# Tuning an antibody Fv against YybR, side chain by side chain

The starting design was an antibody Fv whose loops rested on a mostly helical surface of YybR, a putative bacterial helix-turn-helix transcriptional regulator. All structures and binding effects here were computed, not measured.

Target: MTETKTDLKIPRPGTPVRGSKSGQPIMVLFDLIGRRWSMGILWNLSDGNRTFRDLQDRCGSASPSVLNTRLKELRAAGLIYNAEKGYALTEDGQQLFERLEPLGDWAAGWVEKLQ

Starting design: VH: QVQLVQSGAEVKKPGASVKVSCKASGYSIYFYSYNWVRQAPRQGLEWMGMIPVFFGEARYAQKFKDRVTMTRDTSTSTVYMELSSLRSEDTAVYYCARVRLGGKRPPENYWGQGTLVTVSS VL: DIVMTQTPLSLSVTPGQPASISCRSSESLDLGNGNNALYWYLHKPGQPPQLLIYLASNRYSGVPDRFSGSGSGTDFTLKISRVEAEDVGVYYCMQGIKLPNTFGGGTKVEIK

Numbering is sequential along each chain and follows no antibody scheme. Heavy F31 in CDR-H1 lay against target W43 and G104, while heavy R100 and R105 in CDR-H3 formed salt bridges with target E101. CDR-H2 reached target D57, G60 and S61, and the light chain met target R50, R58 and K85.

Each mutant was built on, and compared with, the best design so far, called the template.

## Light L31H + G32E

Light L31 and G32, in CDR-L1, only grazed target N49 and K85. With histidine and glutamate in their places, predicted binding weakened. The mutant had no reliable pose to explain the loss, and the starting design stayed the template.

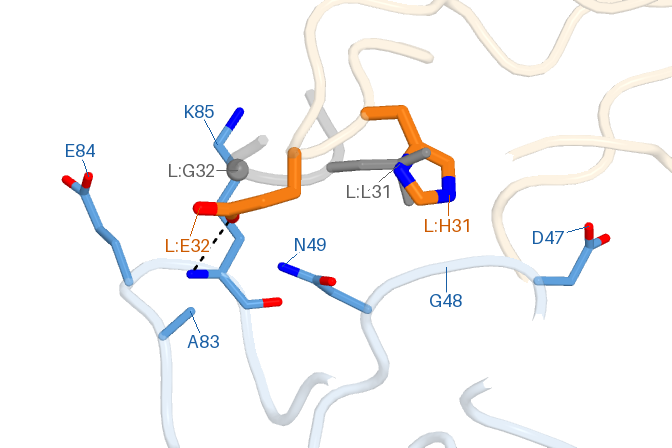
Light L31H + G32E near target N49 and K85, with old side chains gray, new ones orange and target residues blue. In every panel, a dashed line is a polar contact in that particular model; the description keeps to bonds found in a majority of the models.

## Heavy Y32V

Heavy Y32, in CDR-H1, made no lasting contact with the target. The binder bearing valine there was predicted to stick far better, and it became the template.

The valine merely brushed target W43, but its neighbors changed. Heavy S28 gained a hydrogen bond to target E112, and heavy Y30 met target G104 and D105, although a few contacts were lost elsewhere. A compact side chain probably let the loop settle against the target helix.

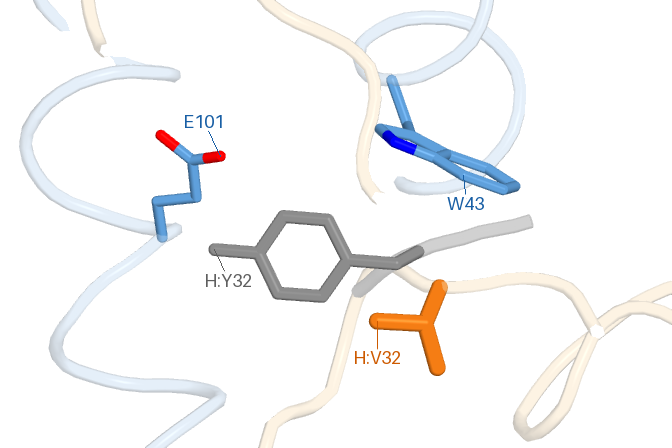
Heavy Y32V with target W43 and E101.

## Heavy V32W + light L31Y

Heavy V32 sat at the edge of target W43. Light L31 now packed against target D47 and G48 and shared a backbone hydrogen bond with target N49. With tryptophan and tyrosine introduced, predicted affinity fell sharply. No dependable pose emerged. The large rings may have crowded their loops, but neither could be blamed alone.

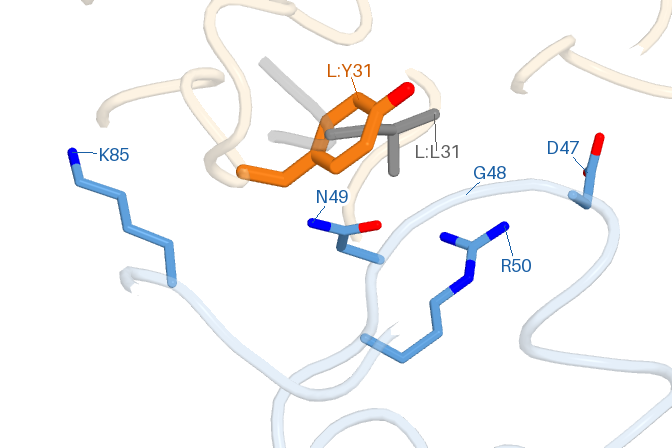
Light L31Y with target D47, G48 and N49.

## Light I97L

Light I97, in CDR-L3, hydrogen-bonded to target R50 through its backbone. With leucine there, modelled binding held steady, and the template kept isoleucine. The mutant's backbone bonded to target R50 and R58, suggesting that the side chain's branching mattered little.

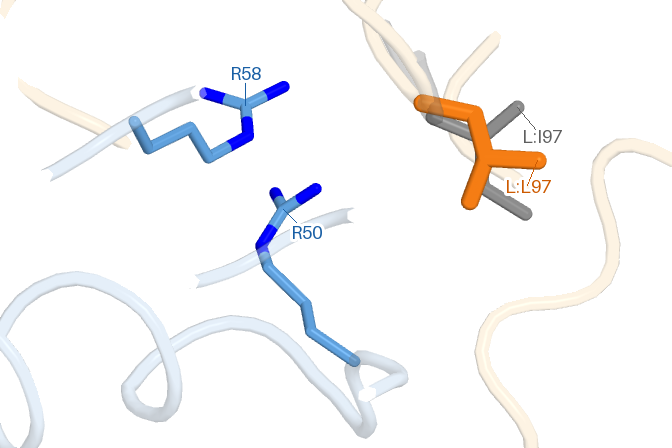
Light I97L with target R50 and R58.

## Heavy F55H + G103Y

Heavy F55, in CDR-H2, rested on target W37, G40 and W43, while heavy G103 in CDR-H3 skimmed target S46 and D47. The binder bearing histidine and tyrosine was expected to stick far worse than the template. Its placement was uncertain. A more polar ring at heavy 55, or added bulk where a glycine had been, could have been responsible.

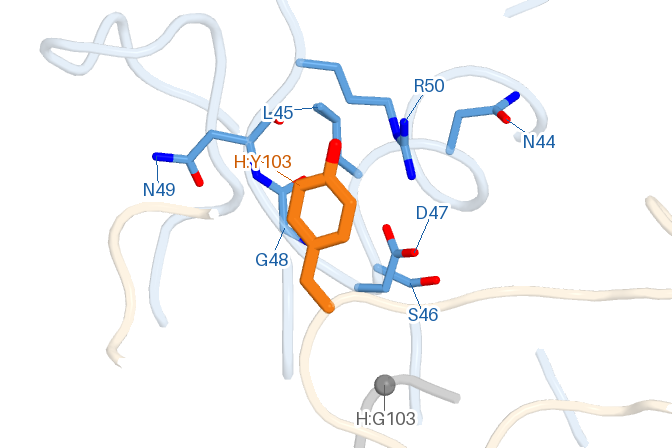
Heavy G103Y laid onto the earlier design's pose, near target S46 and D47.

## Heavy V32L

Heavy V32 touched target W43 only lightly. With leucine introduced, computed affinity dropped steeply, and no trustworthy pose was found. Leucine is just one carbon larger but branches farther from the backbone, so the loop probably depended on valine's shape more than on its hydrophobicity.

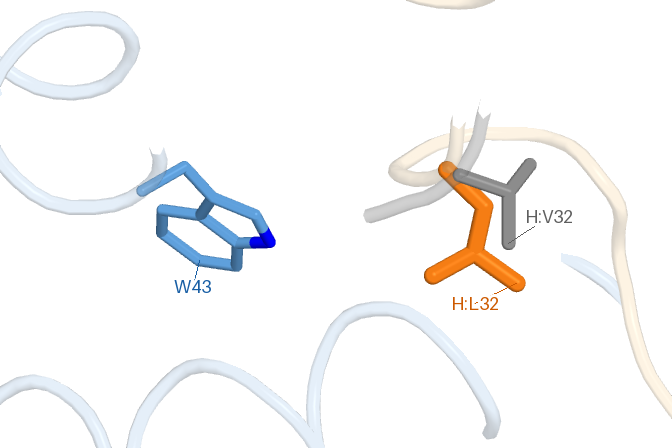
Heavy V32L beside target W43.

## Light G32D + Y39A

In CDR-L1, light G32 grazed target N49 and K85, and light Y39 grazed target D47. With aspartate and alanine substituted, predicted binding weakened greatly.

The aspartate hydrogen-bonded to target N49 and the backbone of target E84 and K85, but sat near the negative charge of E84. The alanine made no steady contact. The pose shifted, and heavy S28 lost target A108 and E112. Charge repulsion or the missing tyrosine ring may have outweighed the new bonds.

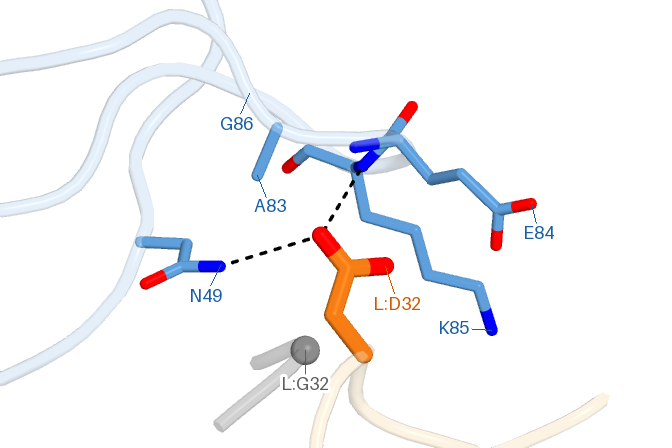
Light G32D with target N49, E84 and K85.

## Heavy F55H + E57H

Heavy F55 covered target W37, G40 and W43, while heavy E57 just reached target S61. The binder bearing histidine at both sites was predicted to hold on far worse than the template.

Heavy H55 kept target W37 but traded the other partners for target R58, C59 and G60, and heavy H57 bonded to target S61. Meanwhile, CDR-H1 lost its hydrogen bonds to target D105 and E112. The local gains seemed to come at that loop's expense.

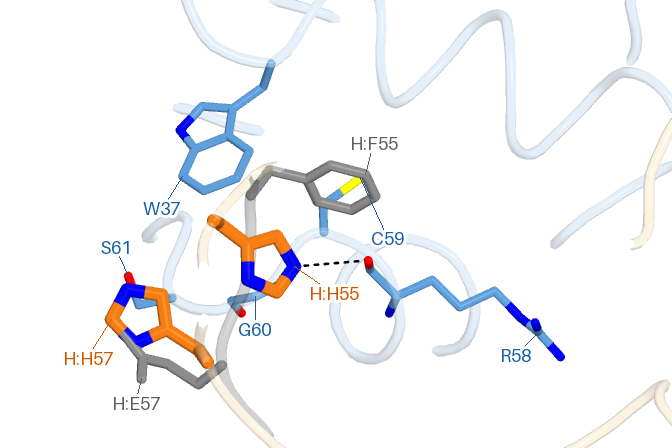
Heavy F55H + E57H near target W37, G60 and S61, with the old binder laid onto the new pose.

## Heavy F55V

This substitution changed only heavy F55, the ring against target W37, G40 and W43. With valine introduced, modelled affinity fell. Of those partners, valine retained only W37. Heavy E57 picked up target G60, which apparently did not make up for the lost packing.

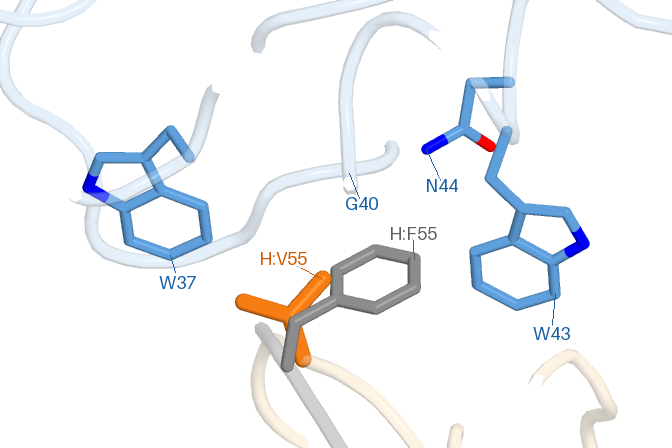
Heavy F55V with target W37, G40 and W43.

## Heavy F55D + L101K

Heavy F55 shared target W43 with heavy L101 of CDR-H3, which also leaned on target D47. With aspartate and lysine in place, predicted binding improved, and both entered the template.

Heavy D55 packed only against target W37, as valine had. Heavy K101 kept leucine's partners and added a hydrogen bond to target N44, despite lying near the positive target R50 and R58. Heavy E57 gained a salt bridge to target R36. Lysine can pack with its stem and bond with its tip, so new polar contacts may have offset the lost ring, though neither substitution was tested alone.

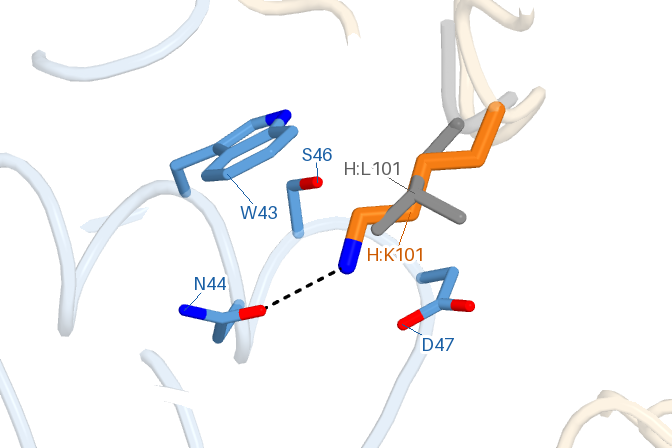
Heavy L101K with target W43, N44 and D47.

## Heavy I29A + F54V

Heavy I29 in CDR-H1 lay against target D105, and heavy F54 in CDR-H2 against target G40. The binder bearing alanine and valine was predicted to stick better, and it became the template.

Heavy A29 only brushed target D105 and A108, but heavy V54 nestled against target M39, G40 and W43, and heavy S33 also reached W43. Smaller side chains probably allowed a closer fit, even though heavy R105 lost its salt bridge to target E101.

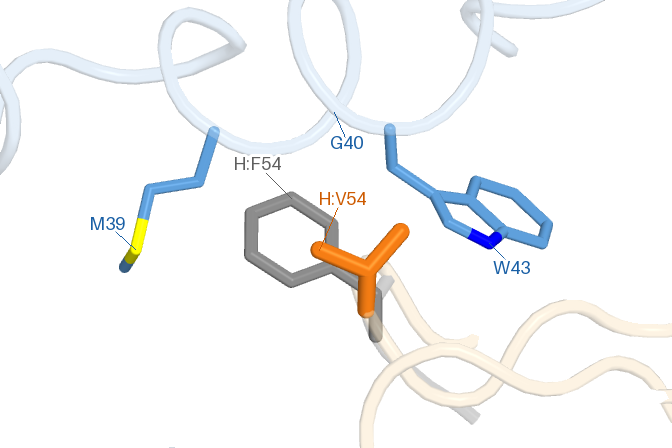
Heavy F54V with target M39, G40 and W43.

## Heavy F31I + light K98Y

Heavy F31 sat among target M39, W43, F97, L100 and E101, while light K98 in CDR-L3 skirted target R50, D54 and R58. With isoleucine and tyrosine introduced, computed affinity fell.

Heavy I31 no longer reached target L100, and light Y98 packed against target D54. Heavy K101 exchanged a bond to the backbone of target W43 for a salt bridge with target D47. Poorer filling of the largely hydrophobic pocket was a plausible cause, though the tyrosine may have contributed.

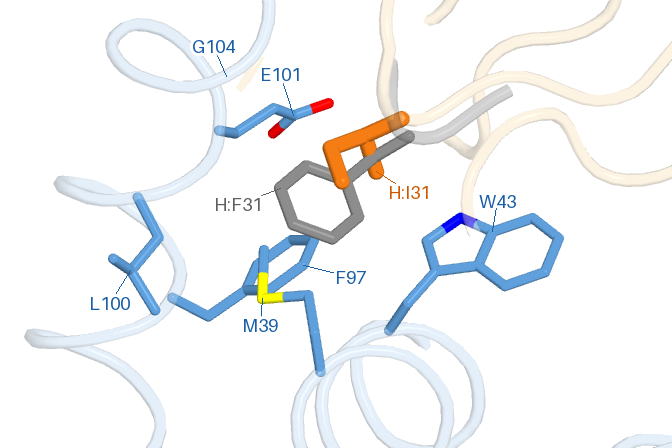
Heavy F31I with target M39, W43, F97 and L100.

## Heavy A29R + F31N

Heavy A29 lay loosely by target D105 and A108, and heavy F31 filled the pocket beside target W43. With arginine and asparagine there, predicted binding weakened severely.

The arginine formed a salt bridge with target D105, but heavy R100 lost its own bridge to that residue. The asparagine kept the backbone bond to target W43 while giving up target M39 and L100. A small polar amide was probably a poor match for this pocket, although its effect was not isolated.

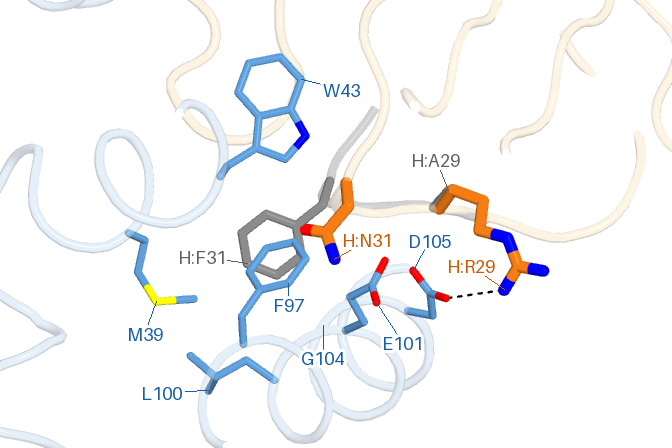
Heavy A29R + F31N with target M39, W43, L100 and D105.

## Heavy Y27H + light G32Q

Both sites were peripheral, with heavy Y27 grazing target D105 and light G32 grazing target N49 and K85. The binder bearing histidine and glutamine was expected to stick about as well as the template, which was retained. Heavy H27 had no steady partner, light Q32 packed against target N49 and K85, and heavy S77 bonded to target E112. These changes at the rim seemed to have little net effect.

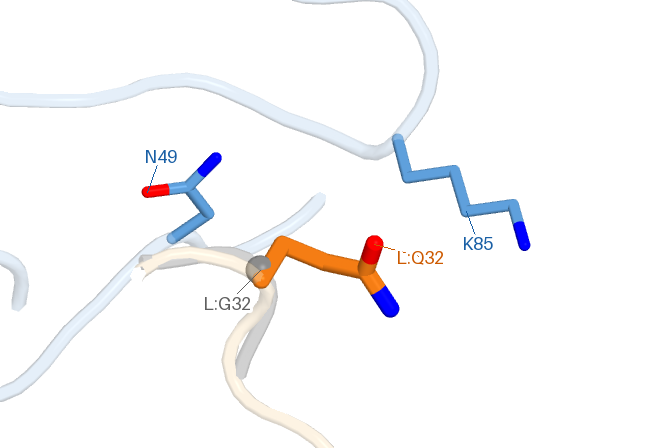
Light G32Q with target N49 and K85.

## Light G96A

Light G96, in CDR-L3, used its backbone to hydrogen-bond with target R50 and R58. With alanine introduced, modelled affinity held steady, and the template kept glycine. The bonds survived, and heavy S77 again reached target E112. There was apparently room for a methyl group, but little to gain from it.

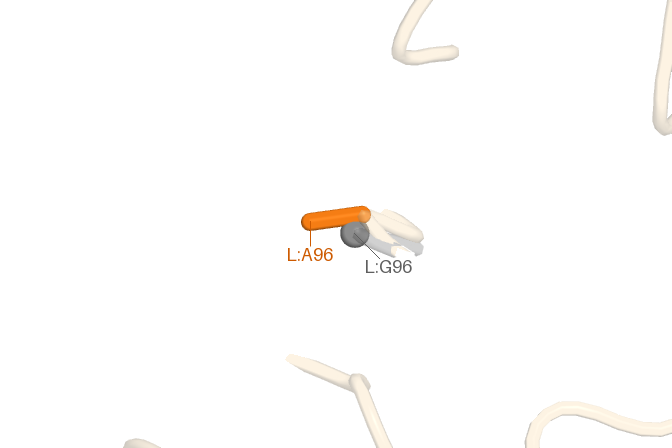
Light G96A, with no target residue close enough to be drawn.

## Heavy Y30H + light S28D

Heavy Y30 rested on target G104 and bonded through its backbone to target D105, while light S28 had no regular partner. With histidine and aspartate substituted, predicted binding was about the same, and the template stood. Heavy H30 preserved both interactions, suggesting that a smaller ring sufficed. Light D28 added a salt bridge to target K85, perhaps too exposed to water to add much.

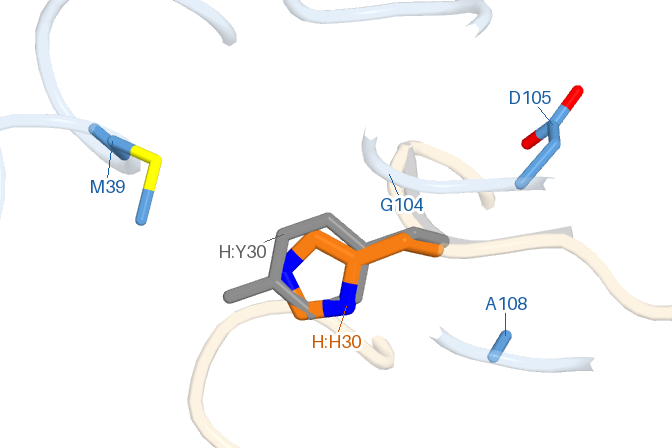
Heavy Y30H with target G104, D105 and A108.

## The final design

The best design carried heavy I29A + Y32V + F54V + F55D + L101K and an unchanged light chain. It was predicted to bind far better than the start, with a confidently modelled interface.

Final design: VH: QVQLVQSGAEVKKPGASVKVSCKASGYSAYFVSYNWVRQAPRQGLEWMGMIPVVDGEARYAQKFKDRVTMTRDTSTSTVYMELSSLRSEDTAVYYCARVRKGGKRPPENYWGQGTLVTVSS VL: DIVMTQTPLSLSVTPGQPASISCRSSESLDLGNGNNALYWYLHKPGQPPQLLIYLASNRYSGVPDRFSGSGSGTDFTLKISRVEAEDVGVYYCMQGIKLPNTFGGGTKVEIK

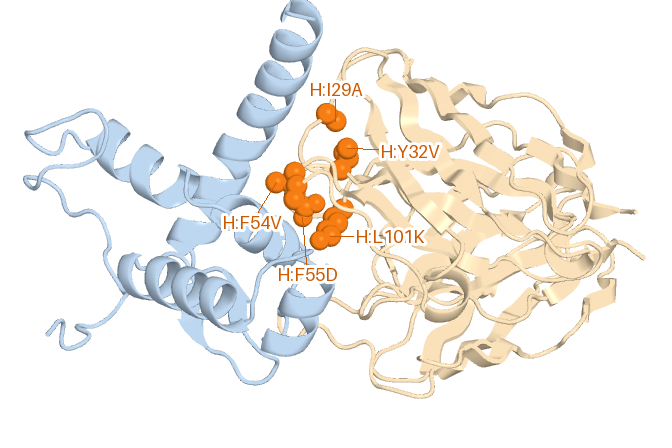
The final complex, with the target pale blue, the binder pale orange and side chains that differ from the start as orange spheres.

## What YybR wants from a binder

The predictions favored close packing around target W43. That meant phenylalanine at heavy 31 to reach target M39, F97 and L100, and valine at heavy 32, the only substitution that helped on its own. Small side chains at heavy 29 and 54 were favored as a pair, as were aspartate at heavy 55 and lysine at heavy 101.

Around this core, the favored design matched heavy R100 and R105 with the acidic target E101 and D105, heavy E57 with target R36, and heavy S28 with target E112. Light L31 lay along target D47 to N49, while light 96 and 97 held target R50 and R58 through the backbone and tolerated conservative changes.

The predictions argued against leucine or aromatic rings at heavy 32, and against simply trimming heavy F55 to valine. Less certainly, since the evidence came from paired substitutions, they disfavored histidine at heavy 55, replacing heavy F31 or light L31, and an acid at light 32 near target E84. Extra contacts at the rim brought little predicted benefit compared with a good fit at the center.